The surface that this nanobody covered on methionine--tRNA ligase is built around a short acidic helix, with strands beside it and loops on its flanks, and it mixes charged side chains with exposed hydrophobic ones. All the structures and outcomes described here were computed, and none was measured at the bench.

Target sequence: MEEAPVEEKKEEIPTEATYSDFAKLELKVGLVKSAEILEKSEKLLRLTVDFGTEERQVLSGIRKFYSPEDVVGKKFVFVTNLQRRKIMGLESQAMIMAAEDENGIVLLQPEKDITPGSKVC

Starting nanobody sequence: EVQLLESGGGEVQPGGSLRLSCAASGFTFSSSNISWYRQAPGKQREWVSTITSGDDAYYAESVKGRFTISRDNAKNTLYLQMSSLRAEDTAVYYCAKSVGRKLPKRRIPEHYWGQGTLVTVKP

Predicted structure:
């Protein structure tokens, strides 16, 4: 019986992220203030998210898994410094973070109560 | 058994006011988030407002500033005070409570619904 190959060590190009690499991302807790179904989309919710000092519009393909009631009044983790993009003529100004497995997606929340706009590190 | 019973619907002129009530039983009302939804003819059921167990209120943009959600935990009753009503507010209004996260995550979240109360804003 042959064993599986031993893990190969990469010698010339680092594959590990530095703290500086991670620090380039701006991650914040946001409080969802409202959520709307977009008439022409089967997948999108349009969220209004409070980040403490500002509110942002976020478009996310979570409608299949979450209704407006399931997200309003709750805090989630967002990436807030990605290049903004337009979807169906609306600007999405942050990205809500989710975990995914074979059963679908689950949104990421702070484990305990925390102020909207708090930095995630 | 969860039961939600809406009342207070009726006909009203544009600019008028109505107060909807939802009597709740079969669950711990004071620790629950409870919502109003509405469905206009030919449209999907849409979220209107949610009040949390902590009495924080959230509103759809289309009703913000005109509708007020409130609750009375002693009476297990949810309210929706509607003012400055418009023709586009004509719909059947439903009280709703989420079933929770005990179901497989692939499923669209399920709700307990009342039977609805009709609000008609005459042109």
């Amino acid at each position: 019986m042959e064993e599986a190959p031993v893990e190969e060590k990469k010698e010339e190009i680092p594959t590990e992220a530095t703290y500086s690499d991670f620090a380039k991302l701006e991650l914040k807790v946001g409080l969802v203030k409202s959520a709307e179904i977009l008439e022409k989309s089967e997948k999108l919710l349009r969220l209004t998210v409070d980040f403490g000092t500002e509110e942002r519009q976020v478009l996310s393909g979570i409608r299949k898994f979450y209704s407006p009631e399931d997200v309003v009044g709750k805090k989630f983790v967002f990436v807030t410094n990605l290049q903004r993009r337009k979807i169906m003529g609306l600007e999405s100004q942050a990205m809500i973070m989710a975990a995914e497995d074979e059963n679908g997606i689950v949104l990421l929340q702070p484990e305990k109560d925390i102020t909207p706009g708090s930095k995630v590190c | 058994e969860v039961q939600l019973l809406e009342s207070g619907g009726g006909e009203v002129q544009p600019g008028g006011s109505l107060r909807l009530s939802c009597a709740a039983s079969g669950f711990t009302f004071s620790s629950s988030n409870i919502s109003w939804y509405r469905q206009a003819p030919g449209k999907q059921r849409e979220w209107v407002s949610t009040i949390t167990s902590g009495d924080d209120a959230y509103y759809a943009e289309s009703v913000k500033g005109r509708f007020t959600i409130s609750r009375d935990n002693a009476k297990n009753t949810l309210y929706l005070q509607m003012s400055s009503l418009r023709a586009e507010d004509t719909a059947v209004y439903y009280c709703a409570k989420s079933v929770g996260r005990k179901l497989p995550k692939r499923r669209i979240p399920e709700h307990y619904w009342g039977q609805g109360t009709l609000v008609t804003v005459k042109p």

Residues are numbered sequentially along each chain, not by an antibody scheme. In the starting model, the binder's Ser35, Tyr37 and His111 gathered around Glu69 on the target's helix. Binder Trp47, in the framework, lay across target Ser34, Ala35, Pro68 and Val72, and Thr50 and Tyr58 of the binder's CDR2 loop leaned on the same valine. CDR3 reached the target's loops at Tyr66 and Asn103. Each variant was made from the best design so far and compared with it.

The first variant combined binder Tyr58 to Glu with His111 to Tyr. The tyrosine had rested on target Lys33, Val72 and Gly73, and the histidine had hydrogen-bonded to target Glu69. The pair was predicted to be very harmful. The nanobody could no longer be placed reliably, so there were no new contacts to read. A carboxylate probably suits a largely nonpolar patch poorly, but either replacement could have been responsible.

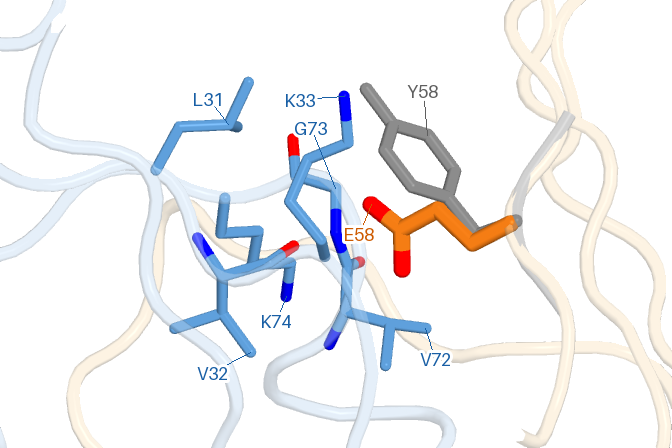
Binder Tyr58 to Glu, laid onto the earlier pose near target Lys33, Val72 and Gly73, with the old side chain gray, the new one orange and target residues blue. Only one of the repeated predictions is pictured each time, with dashes for its possible hydrogen bonds; a bond that most other predictions lack is treated as absent in the text.

Next came binder Tyr59 to Met, at a CDR2 position that only grazed target Lys33 and Ser34. This was predicted to be harmless, though no improvement, and it was not kept. Methionine brushed the same residues just as lightly, suggesting that the ring had contributed little to the interface.

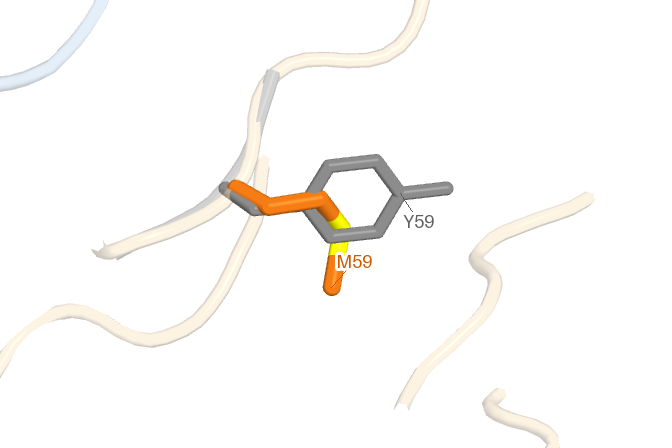
Binder Tyr59 to Met, with no target residue near enough to draw.

In the binder's CDR3, Pro104 to Arg replaced a residue that had no consistent contact with the target. It was expected to help a great deal, and the variant became the best design so far. The arginine had no settled partner in this model either, so the contacts did not explain the gain. Removing the proline may have let the loop rearrange, and a positive charge may suit the acidic surface nearby.

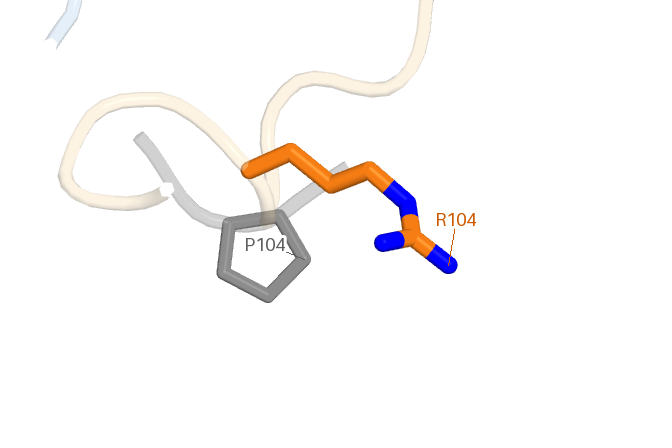
Binder Pro104 to Arg, with no target residue within drawing range.

With Arg104 carried forward, binder Tyr58 to Leu was paired with Pro109 to Asn. Tyr58 still covered target Lys33, Val72 and Gly73, while Pro109, in CDR3, lay along the target loop from Lys64 to Ser67. Together the replacements were expected to hurt badly, and the prediction settled on no trustworthy arrangement of the complex. Two separate packing sites had been altered at once, so their shares of the loss could not be separated here.

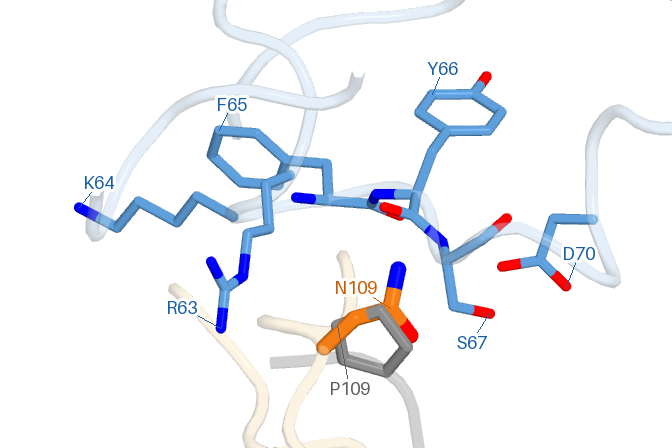
Binder Pro109 to Asn beside target Arg63 through Ser67 and Asp70.

Another variant joined binder Arg106 to Ser with His111 to Tyr. The arginine had packed against and hydrogen-bonded to target Asn103, and the histidine had done the same with target Glu69. The combination was predicted to be harmful. Ser106 made no lasting contact, whereas Tyr111 stayed against target Glu69 but moved its hydrogen bond to target Ser67. Either lost bond might account for the decline, which a few contacts gained elsewhere did not offset.

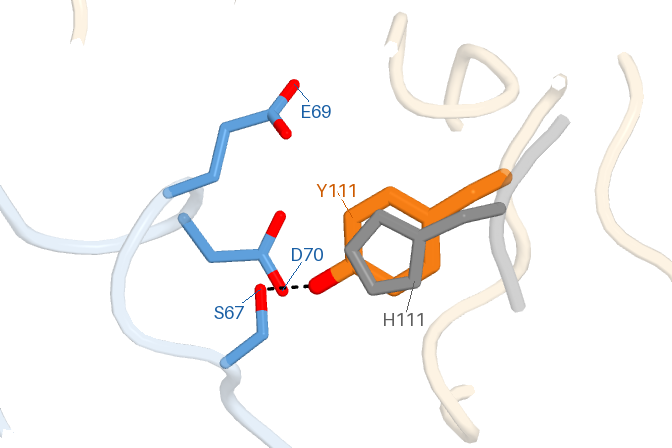
Binder His111 to Tyr with target Ser67, Glu69 and Asp70.

Binder Arg106 to Pro changed the partner of target Asn103 on its own. It was expected to hurt. The proline settled against target Phe65 and gave up the asparagine. Proline has neither a backbone NH nor a polar side chain to donate a hydrogen bond, and its new packing apparently did not make up for the arginine's reach and polarity.

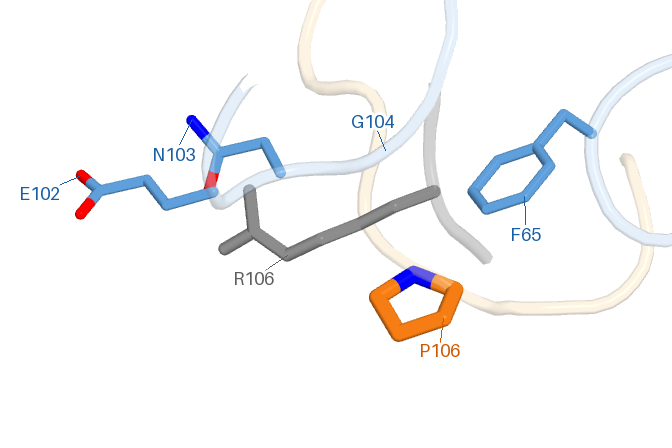
Binder Arg106 to Pro among target Phe65, Glu102, Asn103 and Gly104.

Binder Lys105 to Glu and Arg106 to Gly were then made together. The lysine had no regular partner, and the arginine held target Asn103. This variant was predicted to be harmful. Neither new residue engaged the target, although binder Ser35 and Tyr37 gained contacts with target Glu69. Losing the arginine's contact was a plausible cause, as was making CDR3 less positive beside an acidic target loop.

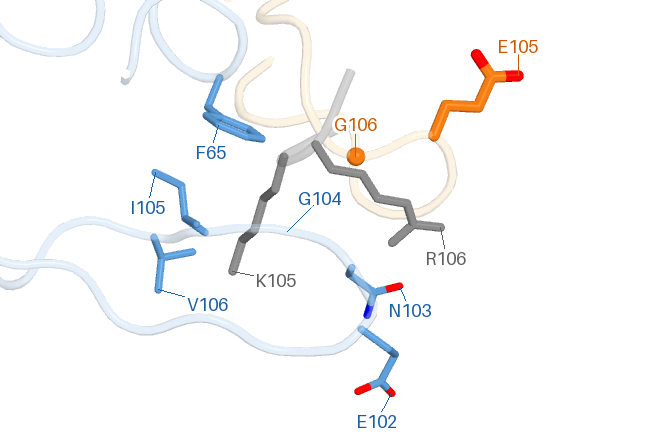
Binder Lys105 to Glu and Arg106 to Gly near target Phe65 and Glu102 through Val106.

Binder Pro109 to Asn was also tried alone, replacing the ring that lay along target Lys64 to Ser67. By itself it was expected to hurt severely. The asparagine formed a main-chain hydrogen bond with target Lys64 and still touched Phe65 and Ser67, but it no longer packed against Tyr66. Proline fits well against aromatic rings and restrains its own backbone, and the new bond evidently replaced neither benefit. This replacement could have been enough to explain the earlier loss with Leu58.

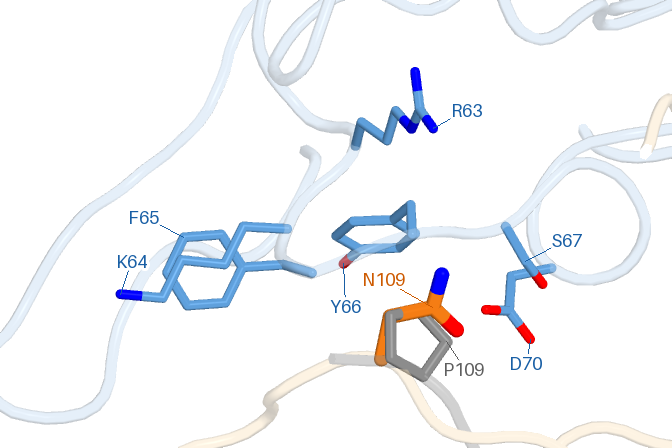
Binder Pro109 to Asn against the target loop carrying Lys64, Phe65, Tyr66 and Ser67.

The next pair was binder Ser35 to Phe, in CDR1, and Arg106 to His. In the best design so far, the serine only skimmed target Glu69, and the arginine bonded to target Asn103. The result was predicted to be very harmful, with no dependable placement of the nanobody. A phenyl ring may have crowded the polar site around the glutamate, though its effect was not separated from that of losing the arginine.

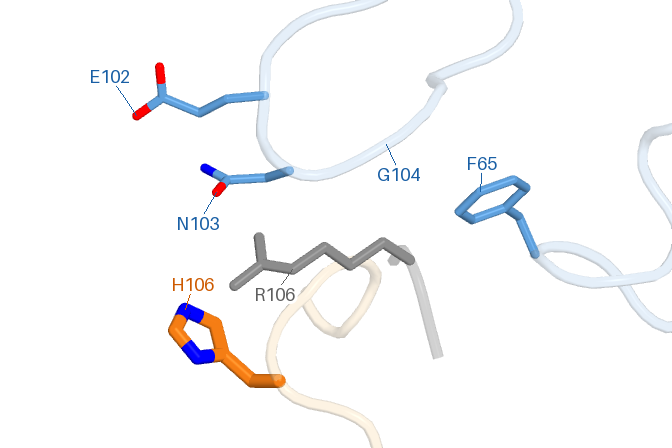
Binder Arg106 to His, superposed on the earlier pose near target Phe65 and Asn103.

Binder Ser98 to Asn altered a CDR3 residue that touched target Glu69 and hydrogen-bonded to target Asp70. It was expected neither to help nor to hurt, and the serine stayed. Asparagine bonded to both acids, while elsewhere some contacts formed and others lapsed, including that of binder Tyr58 with target Lys33. The gains and losses may simply have cancelled.

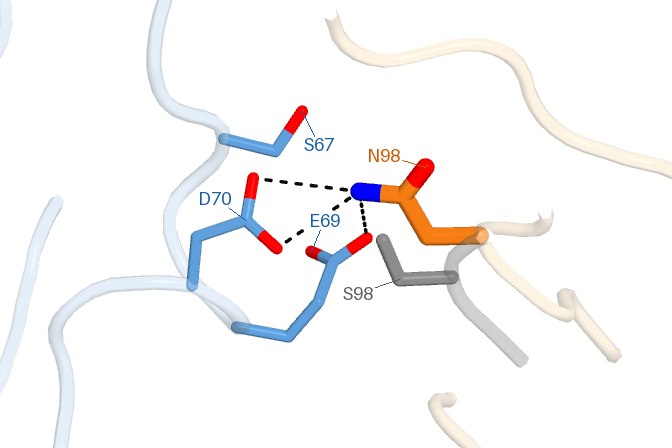
Binder Ser98 to Asn with target Ser67, Glu69 and Asp70.

Further along CDR3, binder Gly100 to Pro changed a residue with no persistent target contact. This was predicted to be helpful and was carried forward. The proline also stayed clear of the target, but binder Ser98 gained a hydrogen bond to target Glu69, and binder Arg107 reached the backbone of target Asn103. The benefit was probably indirect, with a stiffer backbone holding neighbouring residues in useful positions.

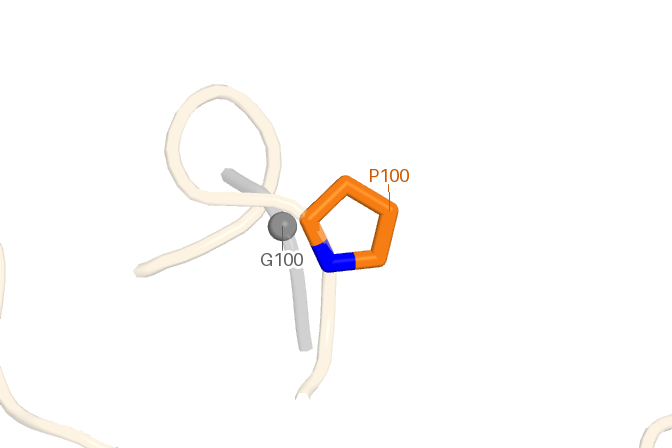
Binder Gly100 to Pro, with no target residue close enough to show.

On that background, binder Arg106 to Lys came with Pro109 to Leu. Arg106 now only brushed target Phe65 and Asn103, while Pro109 still followed target Lys64 to Ser67. The two were expected to hurt greatly. Lysine kept a faint contact with target Asn103, and leucine met target Tyr66 and Asp70 but left the rest of the loop. A salt bridge that binder Arg104 had by then formed with target Asp70 also disappeared. Given the result for Asn109, losing the proline was the likelier cause, and hydrophobicity alone seemed insufficient there.

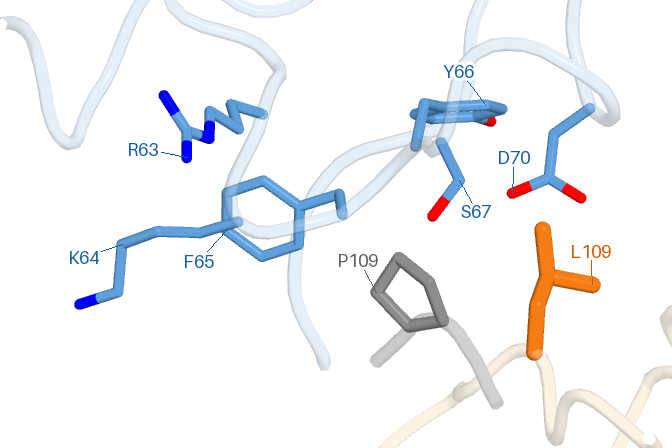
Binder Pro109 to Leu beside target Arg63 through Ser67 and Asp70.

Binder Tyr59 to Glu was combined with Arg101 to Ser. The tyrosine sat at the fringe of target Lys33 and Ser34, and the CDR3 arginine leaned on target Tyr66. The variant was predicted to be harmless but was not adopted. Glu59 remained peripheral, Ser101 lost the contact, and binder Glu46 picked up target Ile37. Unless opposing effects cancelled, neither original side chain had been contributing much.

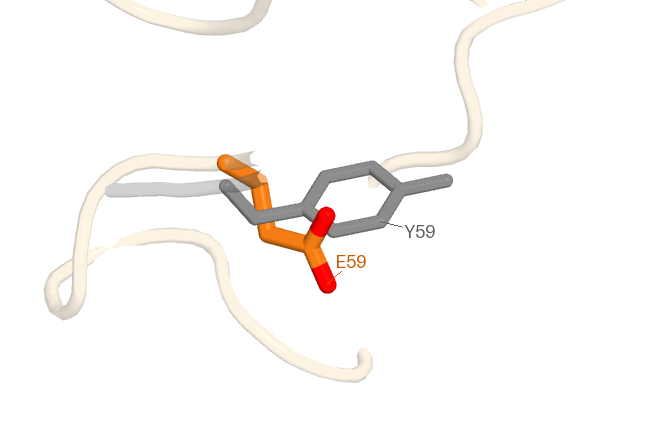
Binder Tyr59 to Glu, with no target residue near enough to appear.

Binder Ile108 to Pro changed a CDR3 residue in glancing contact with target Lys64. It was expected to make little difference, and the best design so far stood. The proline touched the lysine just as lightly. Around it, partners were exchanged: binder Arg106 took over a salt bridge to target Asp101 from binder Arg107, and binder Arg101 gained hydrogen bonds as others were lost. The loop seemed to have found a roughly equivalent arrangement.

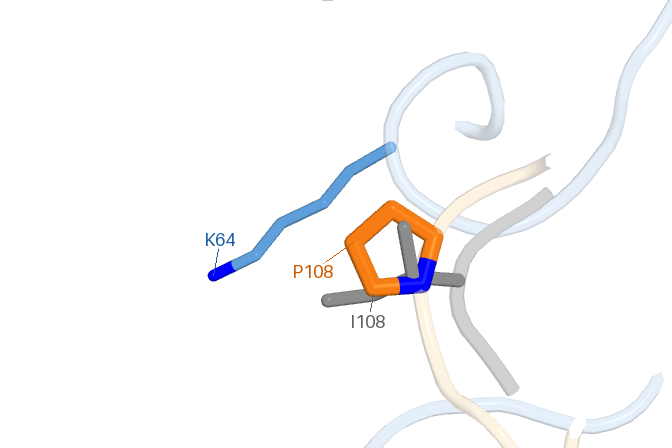
Binder Ile108 to Pro next to target Lys64.

Binder Ile108 to Pro then appeared alongside Arg101 to Met, with the isoleucine again starting at the edge of target Lys64 and the arginine on target Tyr66. This pair was expected to help, and both replacements were kept. Pro108 remained marginal, while Met101 packed against target Tyr66 and Asp70. Because the proline alone had been neutral, the methionine appeared to make the difference, at least with Pro108 present. Its flexible, uncharged side chain may fit against the aromatic ring better than arginine did.

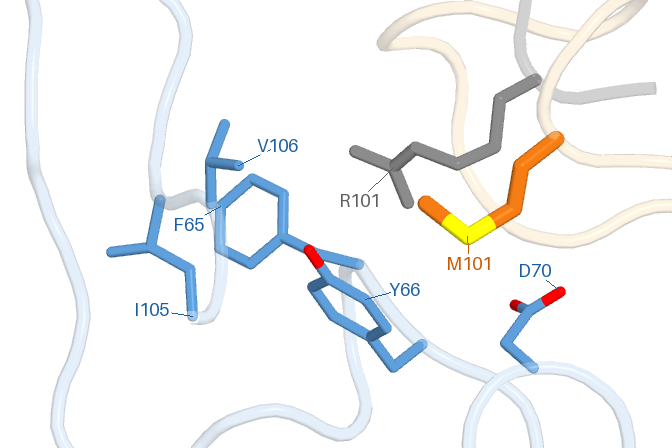
Binder Arg101 to Met among target Phe65, Tyr66, Asp70, Ile105 and Val106.

In this new background, binder Pro109 to Gln replaced the ring resting on target Phe65, Tyr66 and Ser67. It was predicted to be strongly harmful. Glutamine made only fleeting contact with target Phe65 and Asp70, and binder Ala60 and Glu61, in the framework, lost contacts too. That spread suggested that the proline helped seat the nanobody as a whole.

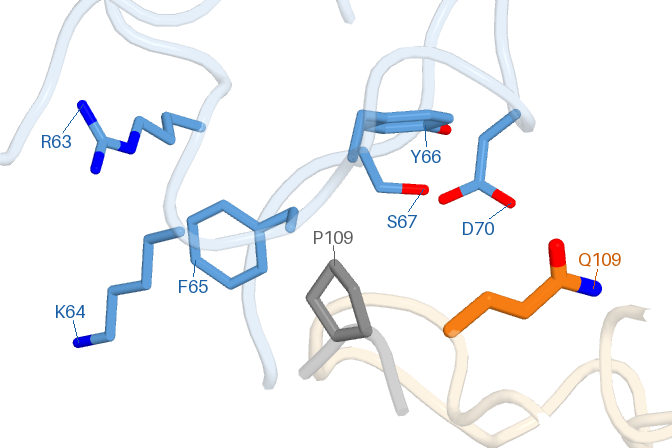
Binder Pro109 to Gln with target Arg63 through Ser67 and Asp70.

Binder Tyr58 to Phe was made together with Met101 to Pro. The tyrosine had covered target Lys33, Val72 and Gly73, and the methionine had met target Tyr66 and Asp70. These replacements were expected to hurt a great deal. Phenylalanine preserved the ring's packing, but Pro101 lost hold of the target, and binder Ser35 lost its hydrogen bond to target Glu69. The proline was the more plausible cause, since it removed packing and may have distorted CDR3, although a role for the tyrosine hydroxyl could not be excluded.

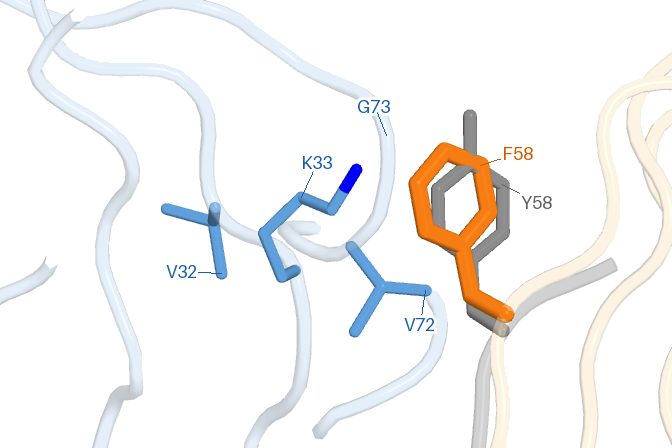
Binder Tyr58 to Phe over target Val32, Lys33, Val72 and Gly73.

Binder Tyr59 to Val put a small branched side chain where the ring had skirted target Lys33 and Ser34. It was predicted to be harmless, with no gain, and was left out. Valine made the same slight contacts, and binder Glu61 lost a hydrogen bond to target Ser34 at no evident cost. As with methionine and glutamate, the position seemed too peripheral to matter much.

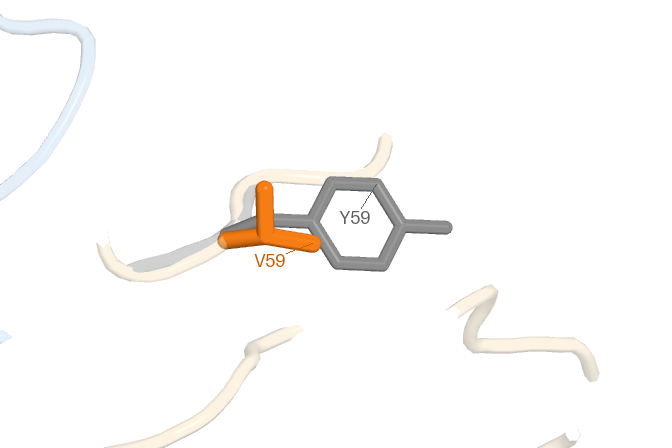
Binder Tyr59 to Val, with no target residue close enough to include.

The best design overall carried Gly100 to Pro, Arg101 to Met, Pro104 to Arg and Ile108 to Pro, all in the binder's CDR3. Together they were predicted to be very helpful relative to the start, and the interface was modelled with confidence.

Final nanobody sequence: EVQLLESGGGEVQPGGSLRLSCAASGFTFSSSNISWYRQAPGKQREWVSTITSGDDAYYAESVKGRFTISRDNAKNTLYLQMSSLRAEDTAVYYCAKSVPMKLRKRRPPEHYWGQGTLVTVKP

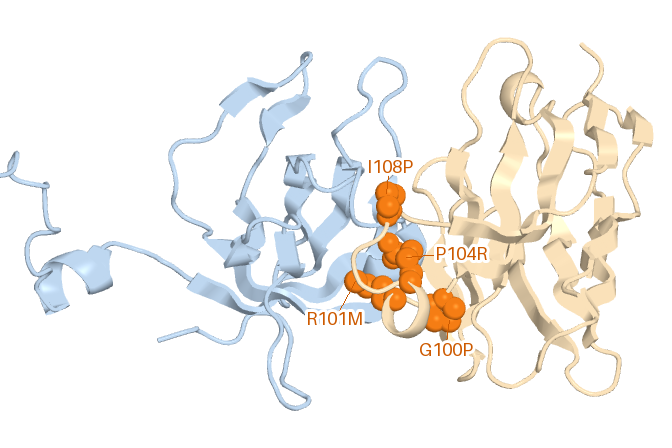
The whole final complex, with the target pale blue, the binder pale orange and the side chains that differ from the start as orange spheres.

The predictions most clearly favored a proline at binder position 109, lying against target Phe65, Tyr66 and Ser67. Around it they favored methionine at 101 on target Tyr66, a restraining proline at 100, and arginines at 104 and 106, which in the final model formed salt bridges with target Asp70 and Asp101, respectively. The best design also kept the hydrogen-bonding binder residues Ser35, Tyr37 and His111 around target Glu69, and the aromatic Trp47 and Tyr58 over target Val72. Support for those was less direct, since Ser35, Tyr58 and His111 changed only alongside other residues, and Tyr37 and Trp47 never changed. Binder position 59 tolerated varied side chains, 98 accepted asparagine, and 108 took either isoleucine or proline. The predictions argued against replacing binder Pro109 or giving up Arg106, and more tentatively against bulk at 35, proline at 101, tyrosine at 111 or a nonaromatic residue at 58.